Substitutions in a nanobody against a DUF2442 protein

The target, a DUF2442 domain-containing protein from unclassified Spirochaetota: MLKIKDIKWVNGYKIKVLFDGNNEKICDLSDFLEKGDFVELKDISLFKQFRNTGLSIEWPNELDLSSDTLFYIGN

The starting nanobody: QVQLVESGGGLVQAGDSLRLACAASGIYSRIYSMGWFRQAPGKEREYIARIRLGDGGAYYADSVKGRYTISRDNAKNTAYLQMNSLKPEDTANYYCAAKTGGYSAIRTPDADYWGQGTQVTVSS

Predicted complex (target, then binder):
């Protein structure tokens, strides 16, 4: 899996992800927030509390997305 | 495809410990996370624990926090569930689950692969 160097909040449900190799993408997570337990992240204050695990993005409510999924979503 | 084989179940006394193992085999798609669910007779399948294989991040259902520990051995594609201080209410069929898709929402039983289960029976 691709390593994630950094994750920054942009606005709404968009994050900017810097991957290893200086590849940077904007990821809109709005569609994921309609899926199962991910609906909890519609709370924007919770959404913004993400953390970079190196190979994933993780939230305090025990949800995560892999770097490969972020790369696929990103523009 | 991925095949999951659970082992380590059995009959024990209240207060005992058991260690379950789930070995994954097969071709392909990298497993993102593995987890455990349990089902007692007449009940819905209950989330227990899950682990991300890549970084070892682990999560637990409130019902087992402090008593159960999930771990992994990536060289063997195996997840382990150490169950301590077992109670009669822990009696259930324990299922291993694996997710090859790139997210971990296993608390809802949304896994790509399931094992056949291993029975754990805790007598008082």

The site combines acidic strand residues of the target (Glu58, Glu62, Asp64), a hydrophobic patch (Phe32, Phe38, Leu65) and helical Asp37 and Glu40. The nanobody's CDR1 lies near target Met1, CDR2 faces the acidic strands, and CDR3 runs along target Asp64 and Ser66 and over the patch. Numbering is sequential along each chain and follows no antibody scheme. Every structure and outcome here is computed, and none is measured. Each mutant is compared with the template, the best design up to that point.

Gly54Ala/Ala105Ser is predicted to be harmless, with no real gain. In CDR2, Ala54 grazes target Leu55, as glycine did, and also Met1. In CDR3, Ser105 keeps alanine's packing against target Phe38 and adds a hydrogen bond to Asp37. A new hydrogen bond need not improve a design, and the template stays.

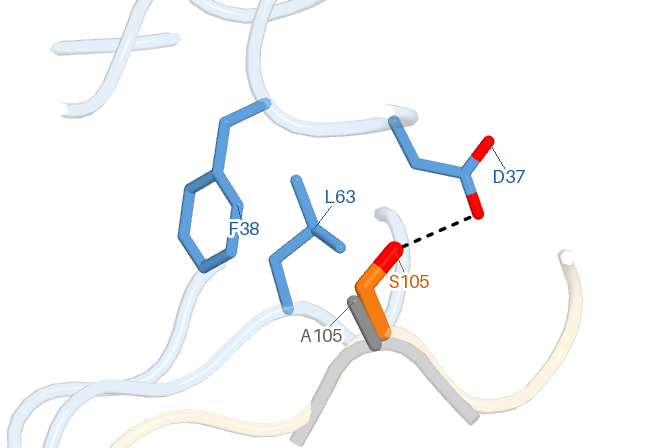
Ala105Ser beside target Asp37, Phe38 and Leu63, with the old side chain gray, the new one orange and target residues blue. In every panel, a dashed line is a polar contact in that particular model; the text counts only contacts that most of the models share.

Arg50Lys/Tyr103Arg comes out far behind in the prediction, and no reliable binding mode emerges. In the template, CDR2 Arg50 forms a salt bridge with target Asp64 and a hydrogen bond to the Glu62 backbone, while CDR3 Tyr103 rests on target Phe32, Phe38 and Leu65. Lysine has less reach than arginine, and a charge suits a hydrophobic patch poorly, so either substitution could be responsible.

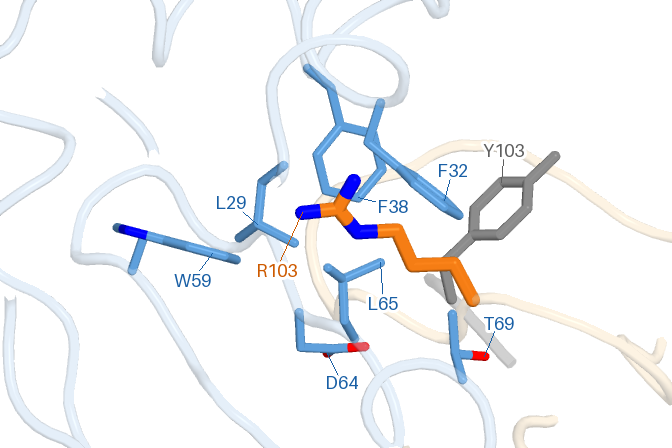
Tyr103Arg overlaid on the template's pose, near target Phe32, Phe38 and Leu65.

Arg30Ser performs about as well as the template in silico. The CDR1 arginine lies against target Met1, whereas serine makes no lasting contact. That packing appears dispensable, but removing it gains nothing, so Arg30 stays.

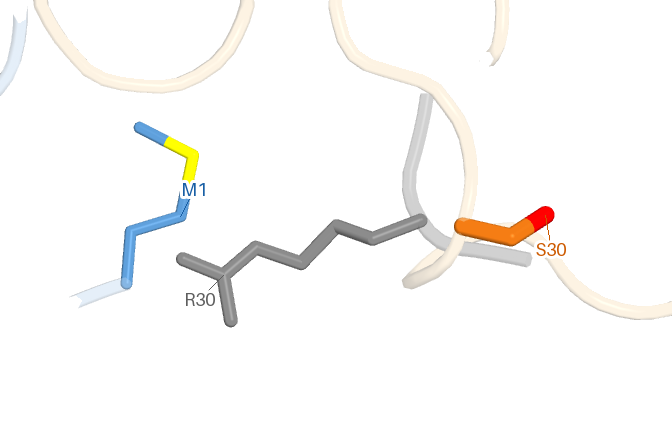
Arg30Ser and target Met1.

Tyr59Asp is predicted to diminish binding sharply. In CDR2, Tyr59 hydrogen-bonds to target Glu58 and lies against both Glu58 and Glu62. The mutant cannot be placed with confidence, probably because aspartate gives up the ring and the hydrogen-bond donor while putting a negative charge beside the glutamates.

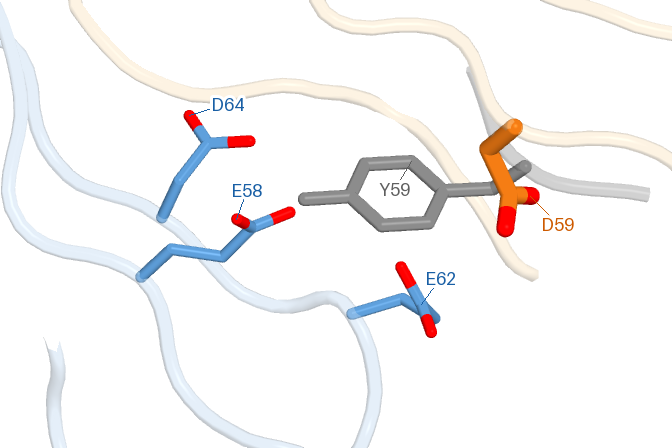
Tyr59Asp with target Glu58, Glu62 and Asp64.

Tyr32Pro/Tyr59Arg/Ser104Tyr underperforms badly in silico and has no dependable pose. The template's CDR1 Tyr32 contacts target Met1, Asp64 and Ser66, and both it and CDR3 Ser104 hydrogen-bond to Asp64. Proline cannot supply that bond, and tyrosine may be too bulky at 104. Arg59 would complement the target's glutamates in charge, but its own effect cannot be separated from the others.

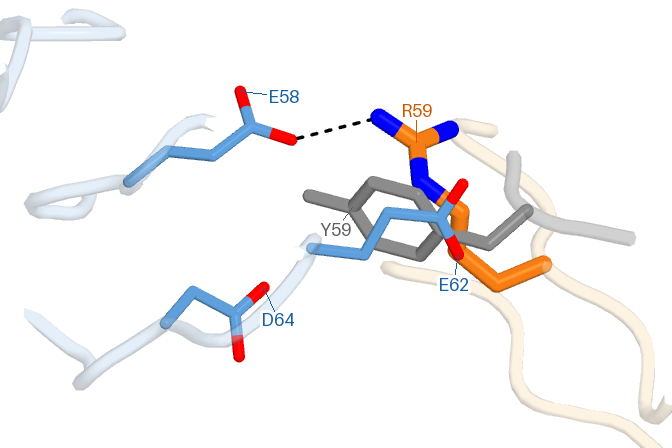
Tyr59Arg with target Glu58, Glu62 and Asp64.

Asp55Leu is predicted to be harmful, leaving the pose uncertain. This CDR2 aspartate hydrogen-bonds to Thr53 in a target loop. Leucine's side chain has neither charge nor hydrogen-bonding atoms, which suggests that this edge of the site prefers a polar partner.

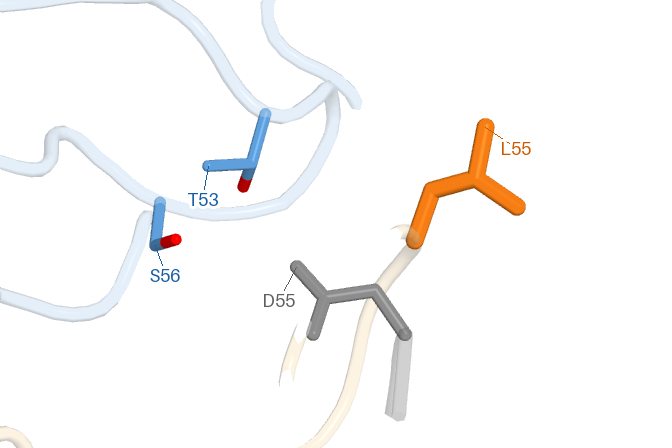
Asp55Leu near target Thr53 and Ser56.

With Tyr32Val/Tyr103Asn/Ser104Ala, the nanobody falls far behind in the prediction and finds no convincing placement. Valine and alanine lack the hydroxyls that Tyr32 and Ser104 offer target Asp64, and asparagine is a small, polar replacement for the ring on target Phe32 and Phe38. Any of these losses could contribute.

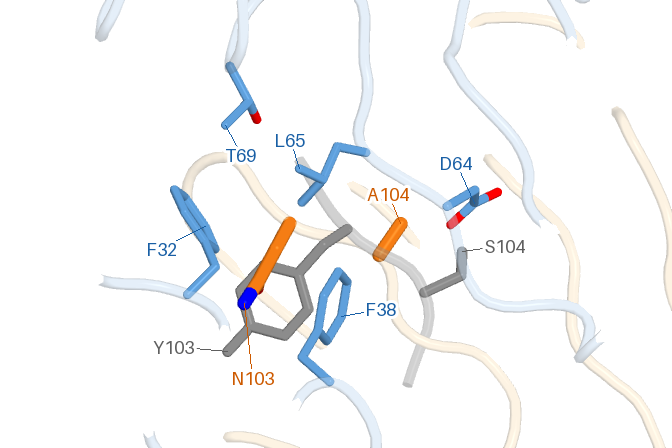
Tyr103Asn and Ser104Ala with target Phe32, Phe38, Asp64 and Leu65.

Tyr32Lys/Thr108Arg is predicted to be very harmful, and its binding mode is unresolved. The substitutions remove the Tyr32 ring from target Met1, Asp64 and Ser66, and replace CDR3 Thr108, which hydrogen-bonds to target Asp37. Both put positive charge near an aspartate, so matching charges is apparently not enough when the shape changes too.

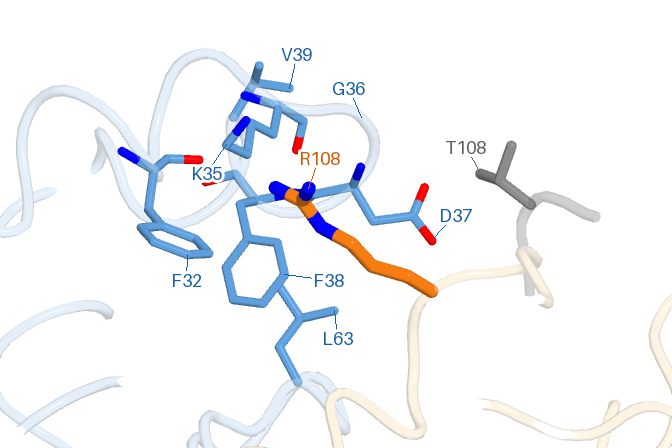
Thr108Arg overlaid on the template's pose, near target Gly36, Asp37 and Phe38.

Gly54Ala/Ala111Tyr comes out ahead in the prediction and becomes the template. Ala54 again only brushes target Met1 and Leu55, and CDR3 position 111 has no persistent target contact as either alanine or tyrosine. Elsewhere, the nanobody's Arg107 now packs against target Asp37. Direct contacts explain little here, though an effect on the shape of CDR3 is possible.

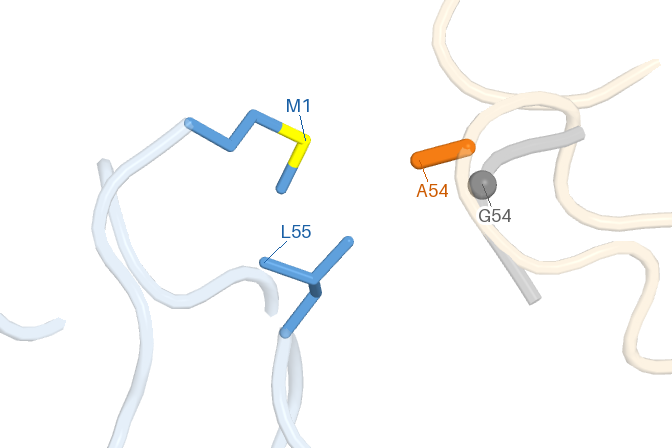
Gly54Ala with target Met1 and Leu55.

Tyr32Phe/Ser104Arg/Arg107His greatly underperforms the new template in silico. The nanobody's Phe32 packs against target Met1, Ser56, Asp64 and Ser66 but lacks tyrosine's hydrogen bond to Asp64. Arg104 loses serine's backbone hydrogen bond to that same aspartate, and His107 leaves target Asp37. The pose shifts: the nanobody's Tyr103 and Ile106 gain packing on target Tyr72 and Phe32, respectively, while its Arg52 and Tyr59 lose contacts with the acidic strands. The new packing seems a poor exchange for the network around Asp64.

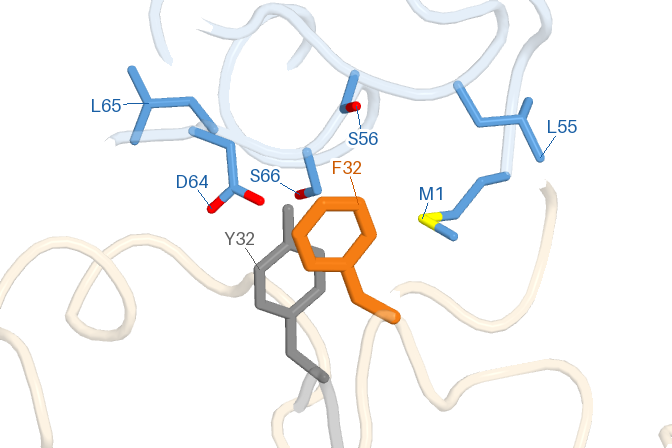
Tyr32Phe with target Met1, Ser56, Asp64 and Ser66.

Ala105Ser on its own is predicted to boost binding greatly, and it is carried forward. In this background, neither residue at 105 holds a steady target contact. The nanobody's Tyr32 regains packing on target Met1, while its Tyr59 loses a hydrogen bond to Asp64 and its Arg107 stops packing against Asp37. These changes do not explain so large a gain. The mutant differs from the neutral Gly54Ala/Ala105Ser only by Tyr111, which suggests that Ser105 and Tyr111 work together, perhaps by shaping the loop.

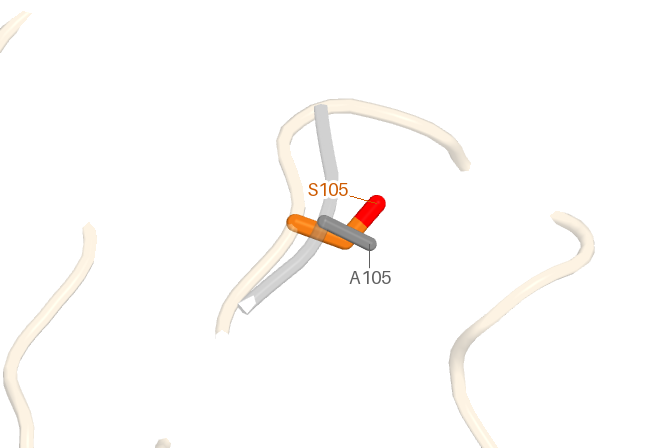
Ala105Ser, with no target residue close enough to be drawn.

Tyr32His/Tyr103Thr/Ile106Asn lands behind the template in the prediction. His32 preserves the hydrogen bond to target Asp64 and the packing on Ser66, but not that on Met1 or Asp64. Thr103 touches target Phe38 and Leu65 but no longer Phe32. In CDR3, Asn106 trades isoleucine's faint contact with target Asp37 for an equally faint one with Glu62. Reduced packing at 32 and 103 is a plausible cause.

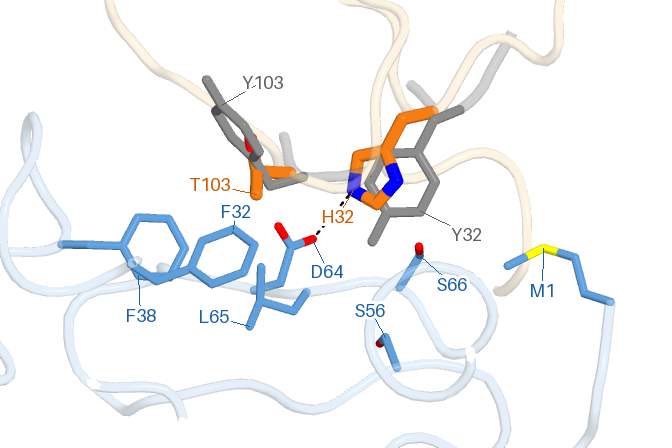
Tyr32His and Tyr103Thr with target Met1, Phe32, Phe38, Asp64, Leu65 and Ser66.

Gly102Leu/Thr108Ser is predicted to diminish binding severely. CDR3 Gly102 pairs backbone to backbone with target Ser66. Leucine loses this pairing, instead contacting target Phe32 and Tyr72 and making a backbone hydrogen bond to Thr69. Position 108 has no stable contact before or after, and the nanobody's Asp55 loses its bond to target Thr53. Glycine probably allows a close approach that a side chain disturbs, although Ser108 may share responsibility.

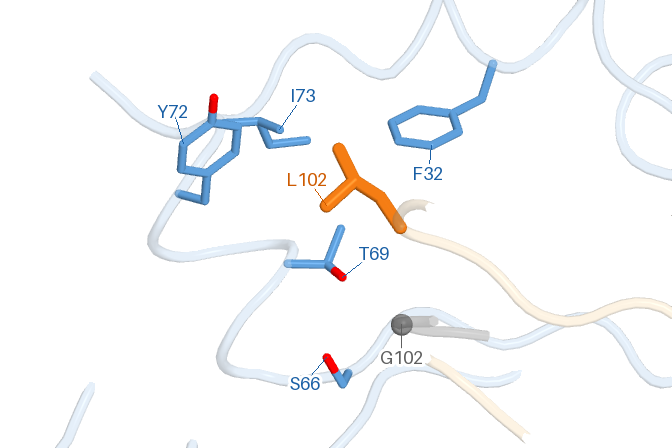
Gly102Leu with target Phe32, Ser66, Thr69 and Tyr72.

For Arg50Lys/Tyr59Phe/Ser104Arg, the prediction is far behind the template and gives no trustworthy pose. In the template, Arg50 hydrogen-bonds to the backbone of target Glu62, Tyr59 to Glu58, and Ser104 to Asp64. Lysine keeps the charge and phenylalanine the ring, but each alters or removes a donor, and arginine is much larger than serine. Together they probably disrupt the fit along the acidic strands.

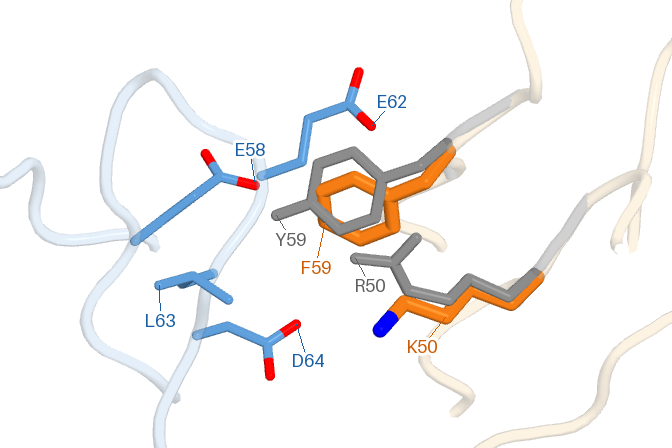
Tyr59Phe and Arg50Lys overlaid on the template's pose, with target Glu58, Glu62, Leu63 and Asp64.

Leu53Thr is predicted to be neutral. Neither side chain at this CDR2 position engages the target consistently, which may be why a smaller, more polar residue is tolerated. The template keeps leucine.

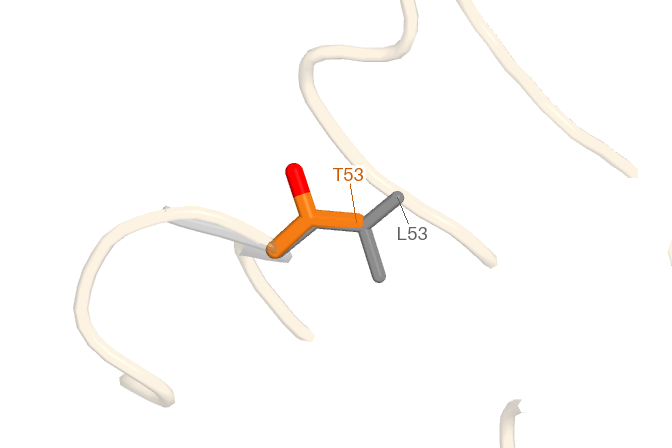
Leu53Thr, with no target residue near enough to appear.

Asp55Asn underperforms in silico, even though asparagine retains the hydrogen bond to target Thr53. The contacts alone do not account for this. Since leucine also fared worse here, the negative charge that both substitutions remove may matter, perhaps by strengthening that bond.

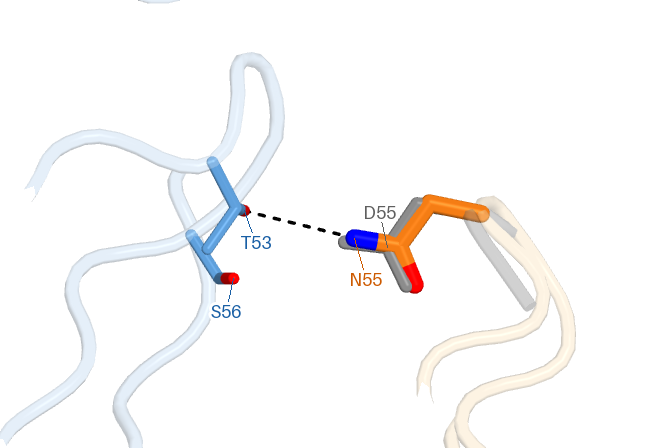
Asp55Asn near target Thr53 and Ser56.

Ala54Gly/Ile106Arg/Pro109Asp is predicted to be helpful and takes over as the template. Restoring Gly54 reduces packing on target Leu55 to a light touch. Arg106 forms a salt bridge with target Asp37, which isoleucine only skimmed, while CDR3 position 109 has no steady contact as proline or aspartate. The nanobody's framework Lys65 also gains a salt bridge with target Glu62. Better charge pairing is a reasonable explanation, but no single substitution can be credited.

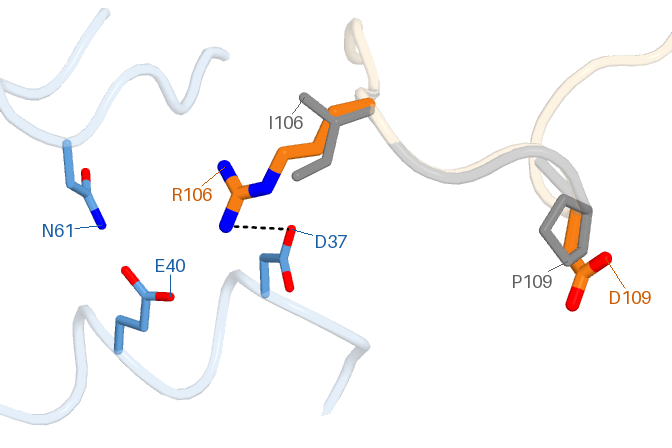
Ile106Arg and Pro109Asp with target Asp37, Glu40 and Asn61.

Tyr32Ala/Tyr103Thr comes out far behind in the prediction. Ala32 loses tyrosine's hydrogen bond to target Asp64 and its packing on Met1 and Ser66. Thr103 again reaches target Phe38 and Leu65 but not Phe32. The earlier Thr103 mutant, whose His32 still bonded to Asp64, lost less. This hints that the bond matters, though the templates and the residues at 106 differ.

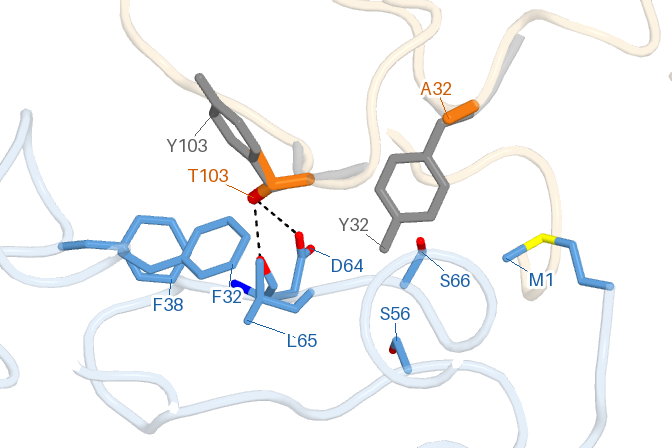
Tyr103Thr and Tyr32Ala with target Met1, Phe32, Phe38, Asp64, Leu65 and Ser66.

Gly102Lys/Tyr103Leu/Arg107Phe is predicted to be strongly harmful. Lys102 loses glycine's backbone hydrogen bonds to target Ser66 and only grazes that region. Leu103 keeps tyrosine's partners, target Phe32, Phe38 and Leu65, while Phe107 replaces a salt bridge to target Asp37 with packing on Gly36 and Asp37. The nanobody's Tyr32 gains packing on target Asp64, but hydrogen bonds from its Arg52, Asp55 and Ser104 to target Ser56, Thr53 and Asp64, respectively, disappear. Covering the hydrophobic patch seems insufficient when so much polar pairing is lost.

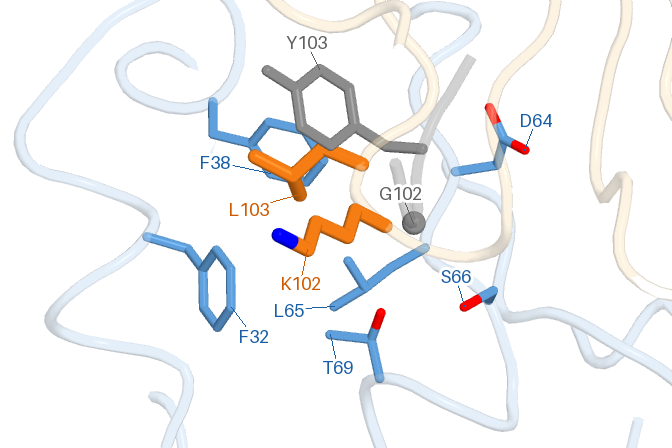
Tyr103Leu and Gly102Lys with target Phe32, Phe38, Leu65, Ser66 and Thr69.

The best design overall is the template obtained with Ala54Gly/Ile106Arg/Pro109Asp: QVQLVESGGGLVQAGDSLRLACAASGIYSRIYSMGWFRQAPGKEREYIARIRLGDGGAYYADSVKGRYTISRDNAKNTAYLQMNSLKPEDTANYYCAAKTGGYSSRRTDDYDYWGQGTQVTVSS

Position 54 is back to glycine, so the net change is Ala105Ser/Ile106Arg/Pro109Asp/Ala111Tyr, all in CDR3. This design far outperforms the starting nanobody in silico, and its interface is predicted with confidence.

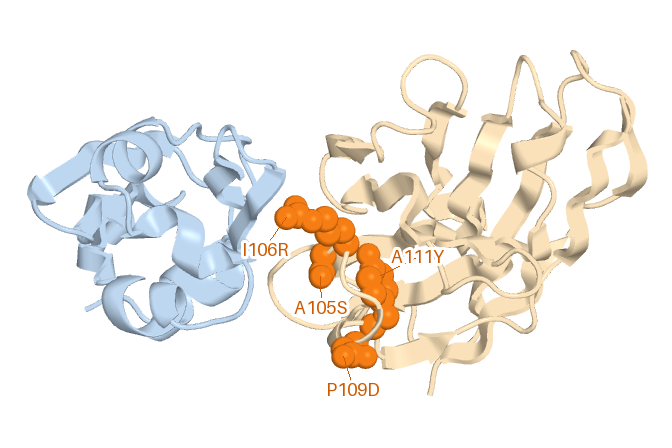
The final complex, with the target pale blue, the nanobody pale orange and the side chains that differ from the start as orange spheres.

The predictions favor a binder that meets this target's acidic residues with well-placed donors and positive charges. In the best design, the nanobody's Tyr32 and Ser104 hydrogen-bond to target Asp64, Arg52 forms salt bridges with Glu58 and Asp64, and Tyr59 bonds to Glu58. Its Arg50 and Lys65 engage target Glu62, and Arg106 and Arg107 pair with Asp37. The predictions also favor glycine at 102 against the backbone of target Ser66, tyrosine at 103 across the hydrophobic patch, and aspartate at 55 beside target Thr53. Ser105 and Tyr111 are favored together despite making no steady contact, while positions 30 and 53 tolerate the substitutions tried.

The clearest changes to avoid, according to the predictions, are aspartate at 59 and leucine or asparagine at 55. Bulky residues at 102 or 104, and any replacement of Arg50, Tyr32, Tyr103 or Arg107, also appear only in mutants that fall behind, although these always carry other substitutions, so each position's share remains uncertain.